# Minibinder design against a DUF1934 family protein

The target is a DUF1934 family protein from Savagea.

Target sequence: MEQAIQLKIRSLIQHPGHEPMIEYQKVAGTLFKKARSTYIRYDDRMSGEVIQTTLKVSERELVIFRKGAVTMKLPLTIGLRRAATYSNNGMNMQLESEAERLLVRREEDQYSIDVTYHLYANEDKLGTYELALTYTEATK

Starting binder, the first parent: GKYSKQFLPTELVLIKVALRKDPGNKAAQDNLRKTVKIMAEDPANVKEYKKFHLAEYPAIKDLPIVKEAVAVLEKAL

Predicted complex (target, then binder):
């Protein structure tokens, strides 16, 4: 079952040698639940082009899918470096992703997801990233 | 429309890695050109571009595409 939701999103990006960048968004999205996973989908933009973000959420794993101007798959498991992929306009990269922290919480009808993760390209640590989402699930 | 700023810093880091590995990477060069055009559309991004050290990254700073990208951002200041 698919349900419209309003998302409040905080993104934090930490690249070596740079100050942290924090961004807050309010964006419309969709929620759909399957047996053991919750899917959250919303649109981002880069250069006026749409990037569809889908989060596949479970208690122990979060997979970030992005499709559009940037295509990526980032599987996030605490303490485990996993194969990840990135593609943008023919620039294709094999990455690795690892979650440091993954917290899925529910307080009444308010839900929050908070993940801290690292990305690597070969021998390079690219940075540390935080993604925090909150939304209210519709009652009936 | 508005676009998310979270992609620009990460894209620049990935482009720097790709150009360091292969300075002739056409896709990375094209993506650098596109990314700085997006950055130039928002003065907040332009004021912050020096924090990404694009012009001072030793392995790539002298590449023509990097000099072109820096010039686009400097003109937007």
């Amino acid at each position: 079952m698919e349900q419209a939701i309003q998302l409040k999103i905080r993104s934090l990006i930490q690249h070596p040698g740079h100050e942290p960048m924090i961004e807050y968004q309010k964006v419309a999205g969709t929620l759909f639940k399957k047996a053991r996973s919750t899917y959250i989908r919303y649109d981002d933009r880069m250069s006026g082009e749409v990037i569809q973000t889908t989060l596949k959420v479970s208690e122990r794993e979060l997979v970030i899918f992005r499709k559009g101007a940037v295509t990526m798959k980032l599987p996030l498991t605490i303490g485990l470096r996993r194969a990840a992929t990135y593609s943008n306009n023919g620039m294709n990269m094999q990455l690795e992703s690892e979650a440091e922290r993954l917290l899925v919480r529910r307080e009444e009808d308010q839900y929050s997801i908070d993940v801290t993760y690292h990305l690597y390209a070969n021998e390079d640590k690219l940075g540390t990233y935080e993604l925090a989402l909150t939304y209210t699930e519709a009652t009936k | 429309g508005k676009y998310s700023k979270q992609f620009l810093p990460t894209e620049l880091v990935l482009i720097k890695v790709a150009l360091r590995k292969d300075p002739g990477n056409k896709a990375a060069q094209d993506n650098l050109r596109k990314t700085v055009k997006i950055m130039a559309e928002d003065p907040a991004n332009v004021k912050e571009y020096k924090k990404f050290h694009l012009a001072e990254y030793p392995a790539i700073k002298d590449l023509p595409i990097v000099k072109e990208a820096v010039a686009v951002l400097e003109k937007a200041l």

The structures described here, and every outcome drawn from them, are computed rather than measured.

## 1. E11N/I38T

E11N/I38T is predicted to be deleterious, so the parent stays. Binder Asn11 keeps the glutamate's hydrogen bonds to target Tyr86 and Asn88, but the smaller Thr38, in helix 2, loses the isoleucine's packing against target Met46 and Ser47. Binder Asn31 also loses its hydrogen bond to target Asn89. The missing packing may matter, though either change could be responsible.

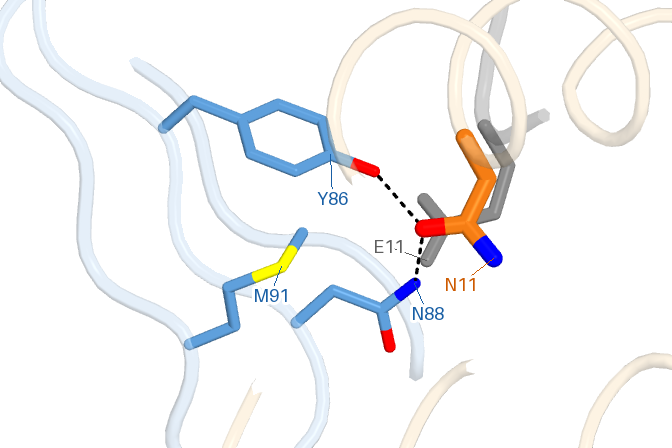
E11N, with the old side chain in gray, the new one in orange, and target Tyr86, Asn88 and Met91 in blue. In every panel, a dashed line is a polar contact in that particular model; the discussion ignores those that don't recur across predictions.

## 2. K5Q/A28L

Predicted binding is reduced by K5Q/A28L, and the mutant is dropped. Binder Gln5 retains the backbone hydrogen bond to target Glu23 and adds contact with Met21. In helix 2, Leu28 meets target Met91 as the alanine did, but neighboring binder Ala27 loses that contact, which may reflect crowding.

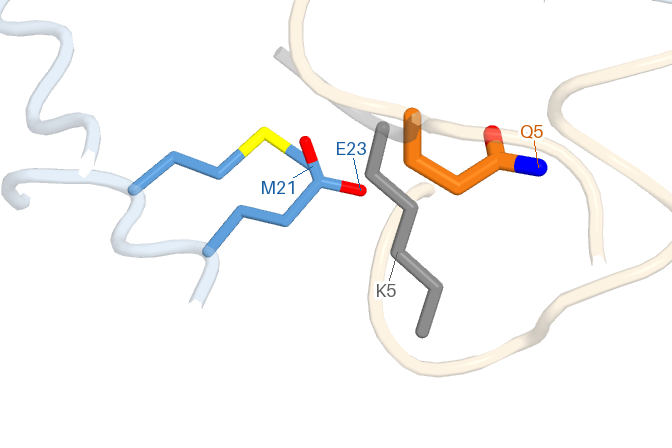
K5Q beside target Met21 and Glu23.

## 3. L14F/A27G

L14F/A27G is predicted to be neutral and is not kept. Binder Phe14, in helix 1, stays against target Tyr86 and Met93 while trading Leu95 for Leu126, so this hydrophobic patch seems to accept either side chain. Without a methyl group, binder Gly27 only grazes target Gly90 and Met91.

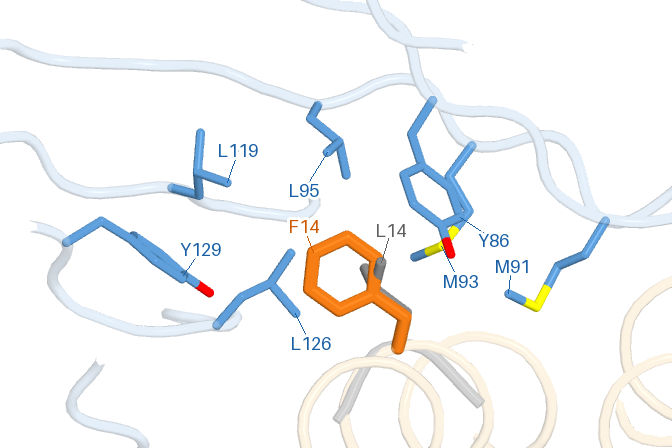
L14F among target Tyr86, Met93, Leu95 and Leu126.

## 4. F7W/F52Y

With F7W/F52Y, predicted binding is unchanged and the parent stands. The larger ring of binder Trp7 keeps target Met46, Ile51 and Arg66, leaves Asp44, and reaches Val70 and Met72, without evident benefit. In helix 3, Tyr52 rests on target His18 just as phenylalanine does.

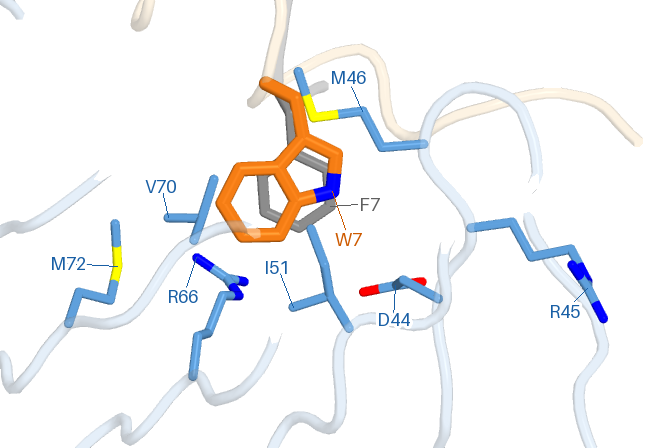
F7W with target Met46, Ile51, Arg66, Val70 and Met72.

## 5. Q6Y/K51T

Q6Y/K51T is predicted to be harmless but is not adopted. Binder Gln6 contacts target Ile13 and bonds to Glu23 through its backbone. Tyrosine keeps Ile13, lies against target Arg66 and Tyr129, and hydrogen-bonds to Tyr117 instead. Binder Thr51 loses the backbone hydrogen bond to target His18, so gains and losses may cancel.

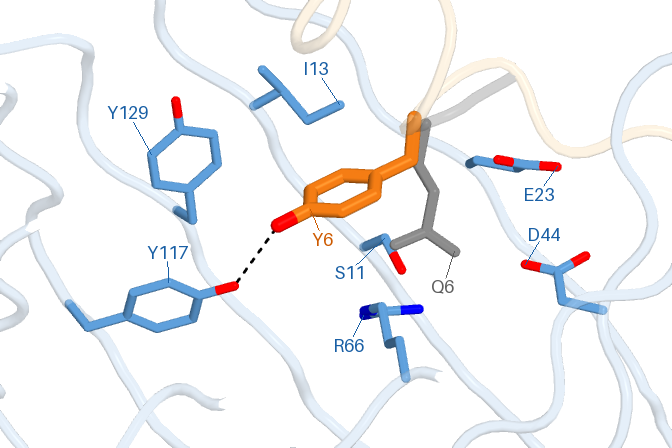
Q6Y with target Ile13, Glu23, Arg66, Tyr117 and Tyr129.

## 6. Y3K/K34V

Y3K/K34V is expected to leave affinity about the same, and the parent remains. In the binder's N-terminal loop, Lys3 touches target Ser47 in place of Arg45 and Met46. Binder Val34 cannot form the lysine's salt bridge to target Glu49, suggesting that this charge pair is dispensable.

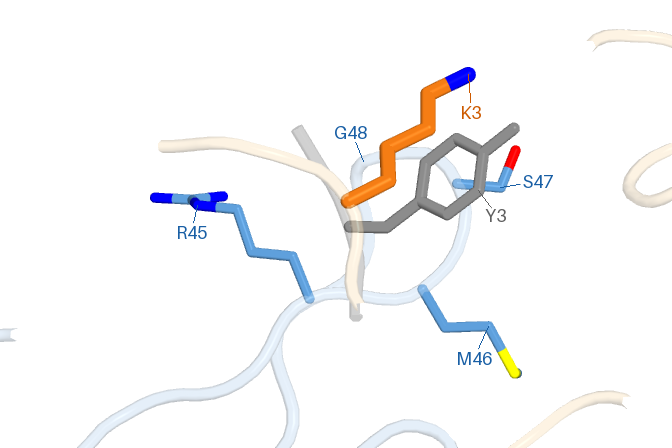
Y3K near target Arg45, Met46, Ser47 and Gly48.

## 7. F7M/F52Y

The mutant F7M/F52Y is predicted to be neutral and is set aside. Binder Met7 gives up the ring's packing and only brushes target Arg66, Val70 and Met72, while binder Tyr52 stays on target His18. Binder Ser4 and Gln6 lose hydrogen bonds to target Glu23. The contacts do not explain why these losses are tolerated.

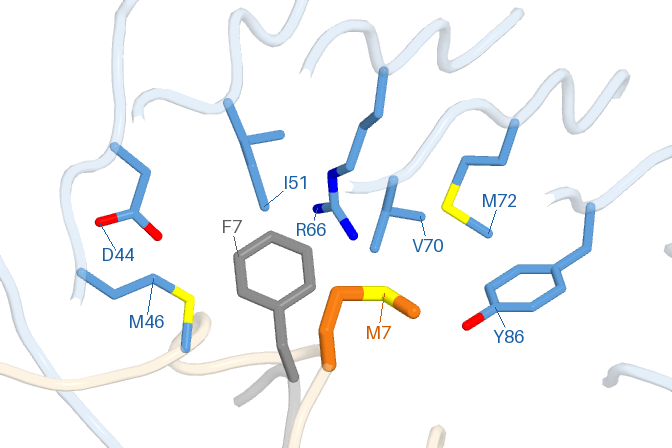
F7M with target Met46, Ile51, Arg66, Val70 and Met72.

## 8. K2Q/L14A

K2Q/L14A is expected to be a weaker binder and is discarded. Binder position 2 hardly reaches the target with either side chain. Binder Ala14 still meets target Tyr86 and Met93 but loses Leu95, and backbone hydrogen bonds from binder Gln6 and Lys51 disappear. An underfilled hydrophobic patch is a plausible cause, although L14A is not tested alone.

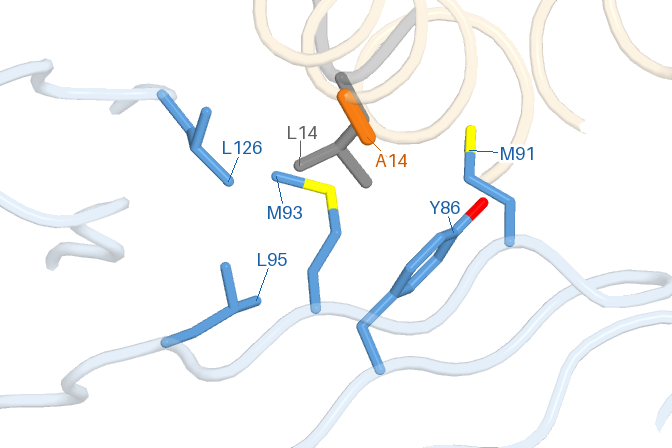
L14A among target Tyr86, Met93, Leu95 and Leu126.

## 9. P9K/L14F

P9K/L14F is predicted to be beneficial and becomes the parent. Binder Lys9 lies against target Met21, as the proline did, and binder Phe14 again swaps target Leu95 for Leu126. The backbone pairing of binder Ser4 shifts from target Arg45 to Met46. Since L14F/A27G was neutral, position 9 may be the contributor, perhaps because replacing a rigid proline lets helix 1 settle differently.

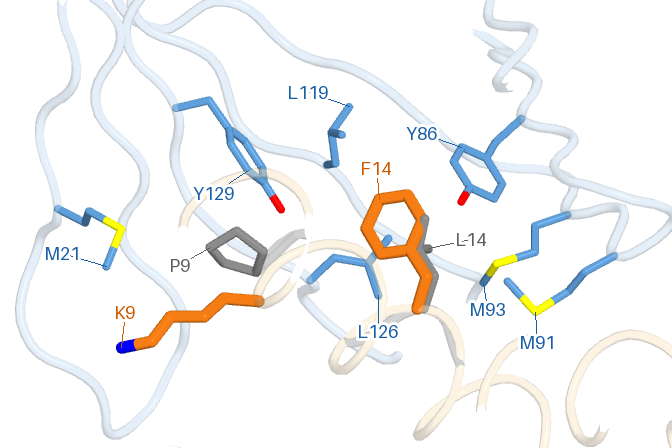
P9K/L14F with target Met21, Tyr86, Met93 and Leu126.

## 10. F14L/F52L

Predicted binding is unchanged by F14L/F52L, so the new parent stays. Binder Leu14 returns from target Leu126 to Leu95, and binder Leu52 keeps little of the ring's contact with target His18. Leucine and phenylalanine appear roughly interchangeable at position 14.

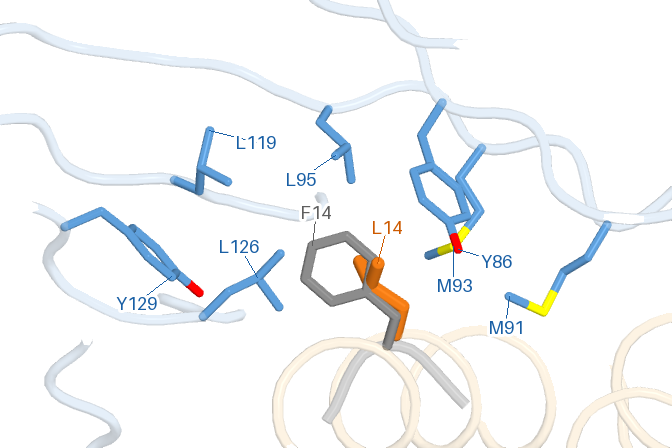
F14L among target Tyr86, Met93, Leu95 and Leu126.

## 11. K51I/F52M

K51I/F52M is predicted to be harmless and is not carried forward. In this parent, binder Lys51 has no lasting target contact, and isoleucine makes none either. Binder Met52 takes over the packing against target His18, which apparently does not require an aromatic partner.

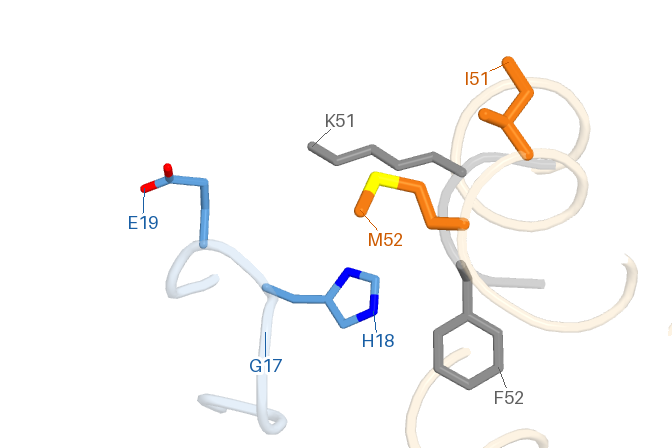
K51I/F52M near target Gly17, His18 and Glu19.

## 12. E11Y/A27W

E11Y/A27W is predicted to be severely harmful and is rejected. In the parent, binder Glu11 hydrogen-bonds to target Tyr86 and Asn88, and binder Ala27 fits against target Gly90 and Met91. The mutant cannot be placed reliably on the target, so its contacts are unknown. One or both bulky rings may obstruct this close approach.

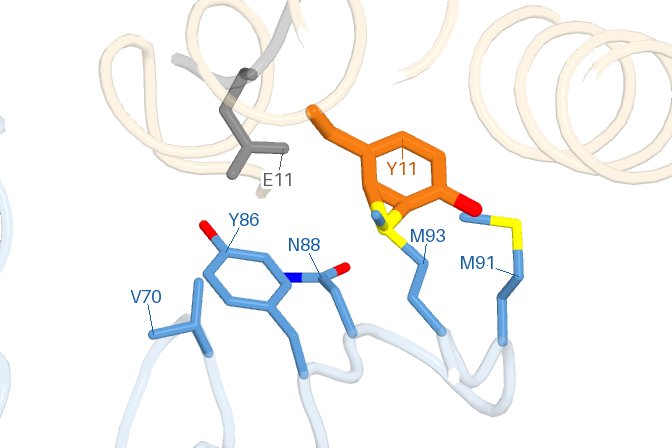
E11Y with target Val70, Tyr86, Asn88, Met91 and Met93.

## 13. Q6I/E56K

For Q6I/E56K, predicted binding is unchanged and the parent is retained. Binder Ile6 loses the glutamine's hydrogen bonds to target Ser11 and Met21, yet covers much the same strand surface and keeps the backbone bond to target Glu23. Packing may be enough here. Binder position 56 has no stable target contact with either charge.

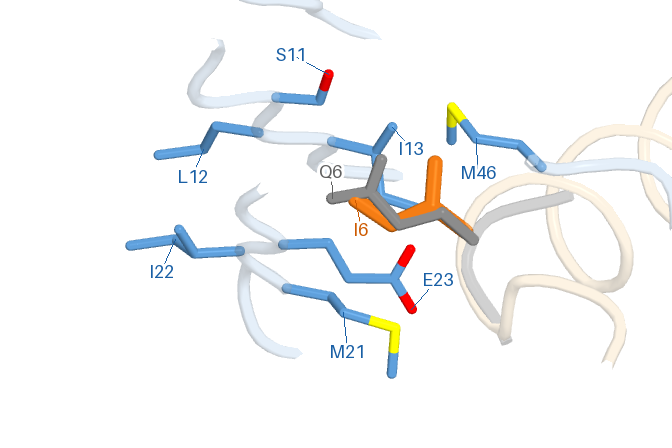
Q6I against target Ser11, Ile13, Met21, Ile22 and Glu23.

## 14. F7Y/R20L

F7Y/R20L is predicted to be neutral, and neither change is kept. Binder Tyr7 touches target Ser47 and Val70, as Phe7 does in this parent. Binder Leu20 loses the arginine's salt bridge to target Asp124, which seems to contribute little.

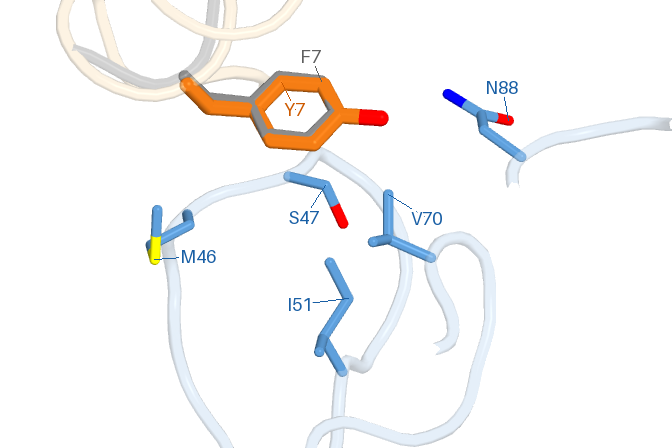
F7Y near target Met46, Ser47, Ile51 and Val70.

## 15. K9F/F52R

K9F/F52R is expected to bind about as well as the parent, which stays. Binder Phe9 keeps the contact with target Met21, suggesting that lysine's charge is unnecessary. Binder Arg52 remains against target His18 and adds a hydrogen bond to the backbone of Glu19.

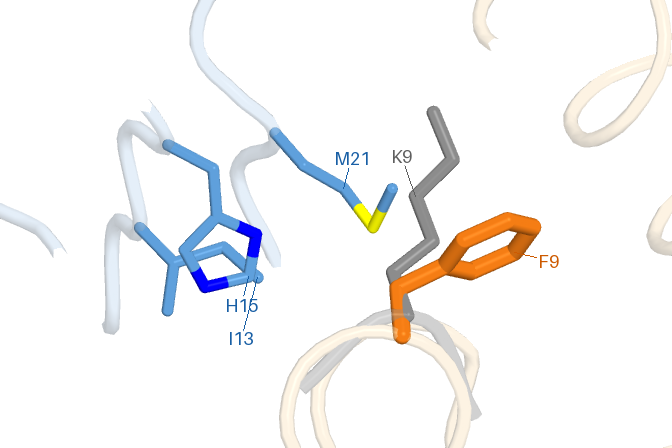
K9F beside target Ile13, His15 and Met21.

## 16. G1M/K9R

G1M/K9R leaves predicted binding unchanged and is not adopted. Binder Met1 settles against target Gly48, which the glycine only skims. Binder Arg9 keeps target Met21, reaches Ile13, and hydrogen-bonds to His15 and the backbone of Glu19. The cost of ordering long, flexible side chains may offset these additions.

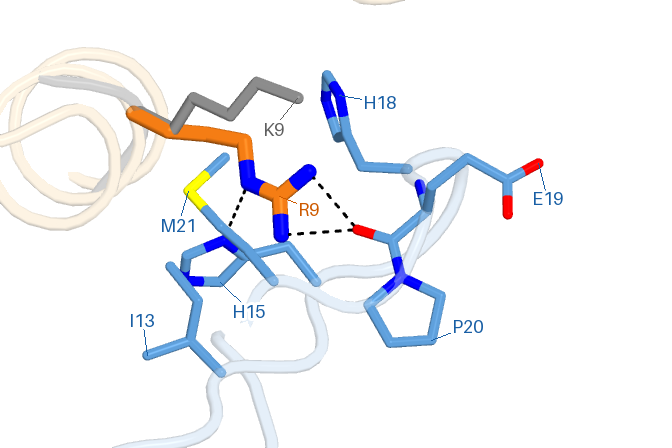
K9R with target Ile13, His15, Glu19 and Met21.

## 17. Y3Q/F14L

Y3Q/F14L is predicted to be neutral, leaving the parent in place. Binder Gln3 largely loses the tyrosine's contact with target Ser47 and Gly48. Binder Leu14 again exchanges target Leu126 for Leu95 while holding Tyr86 and Met93, consistent with either large hydrophobic residue sufficing.

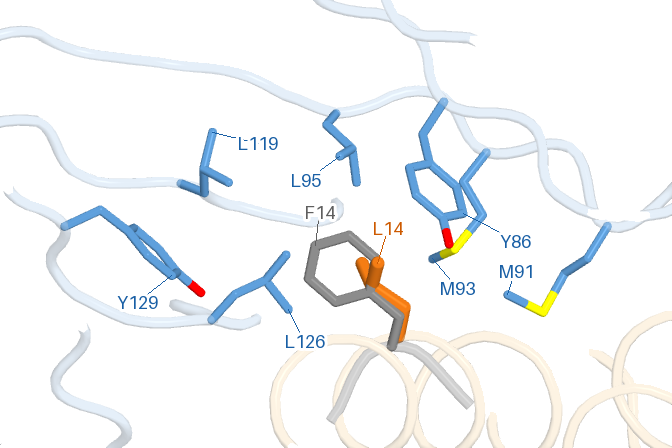
F14L with target Tyr86, Met93, Leu95 and Leu126.

## 18. V17A/K50Y

V17A/K50Y is expected to enhance affinity and becomes the parent. Binder Val17, in helix 1, sits against target Met93 and Leu126, whereas alanine makes only glancing contact with them and Ala121. Binder position 50, in helix 3, has no persistent target contact before or after. The contacts do not explain the gain, and neither change can be credited alone.

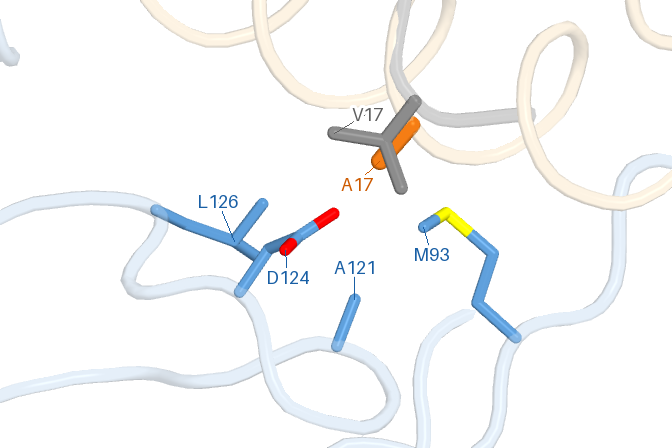
V17A near target Met93, Ala121, Asp124 and Leu126.

## Final design

The best design carries P9K/L14F/V17A/K50Y. Its interface is modelled with confidence, and it is expected to be a much stronger binder than the starting design.

Final sequence: GKYSKQFLKTELVFIKAALRKDPGNKAAQDNLRKTVKIMAEDPANVKEYYKFHLAEYPAIKDLPIVKEAVAVLEKAL

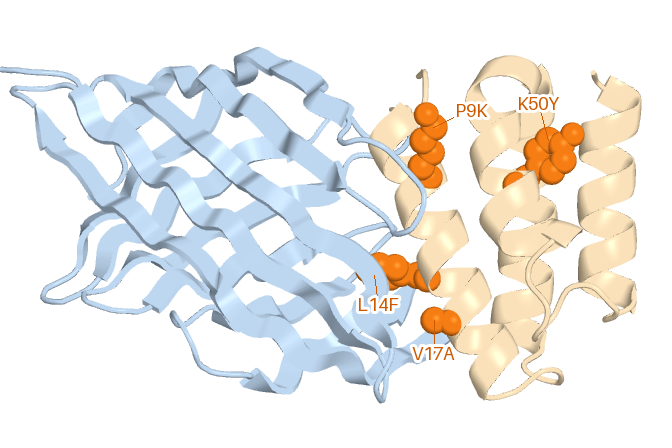
The final complex, with the target in pale blue, the binder in pale orange and the side chains of P9K/L14F/V17A/K50Y as orange spheres.

## What the target wants

Because all changes come in pairs, preferences at single positions are inferences. The predictions favor a binder whose first helix places leucine or phenylalanine at position 14 against target Tyr86, Met93, Leu95 and Leu126. The best design also keeps a polar residue at 11 for target Tyr86 and Asn88, alanines at 27 and 28 against target Met91, and Asn31 bonded to target Asn88 and Asn89. Its backbone at positions 4 to 6 bonds to target Met46 and Glu23, while its Tyr49, Phe52 and His53 gather around target His18.

At binder position 9, lysine, arginine and phenylalanine all appear to suit target Met21, and may be preferable to proline. Ala17 and Tyr50 are favored as a pair. Binder positions 3, 6, 7 and 52 accept varied side chains, and the salt bridges from 20 and 34 seem optional.

The predictions disfavor the mutants that shrink binder position 14 to alanine, put threonine at 38 or enlarge 28 to leucine. Above all, they argue against placing large aromatic residues at 11 and 27 together.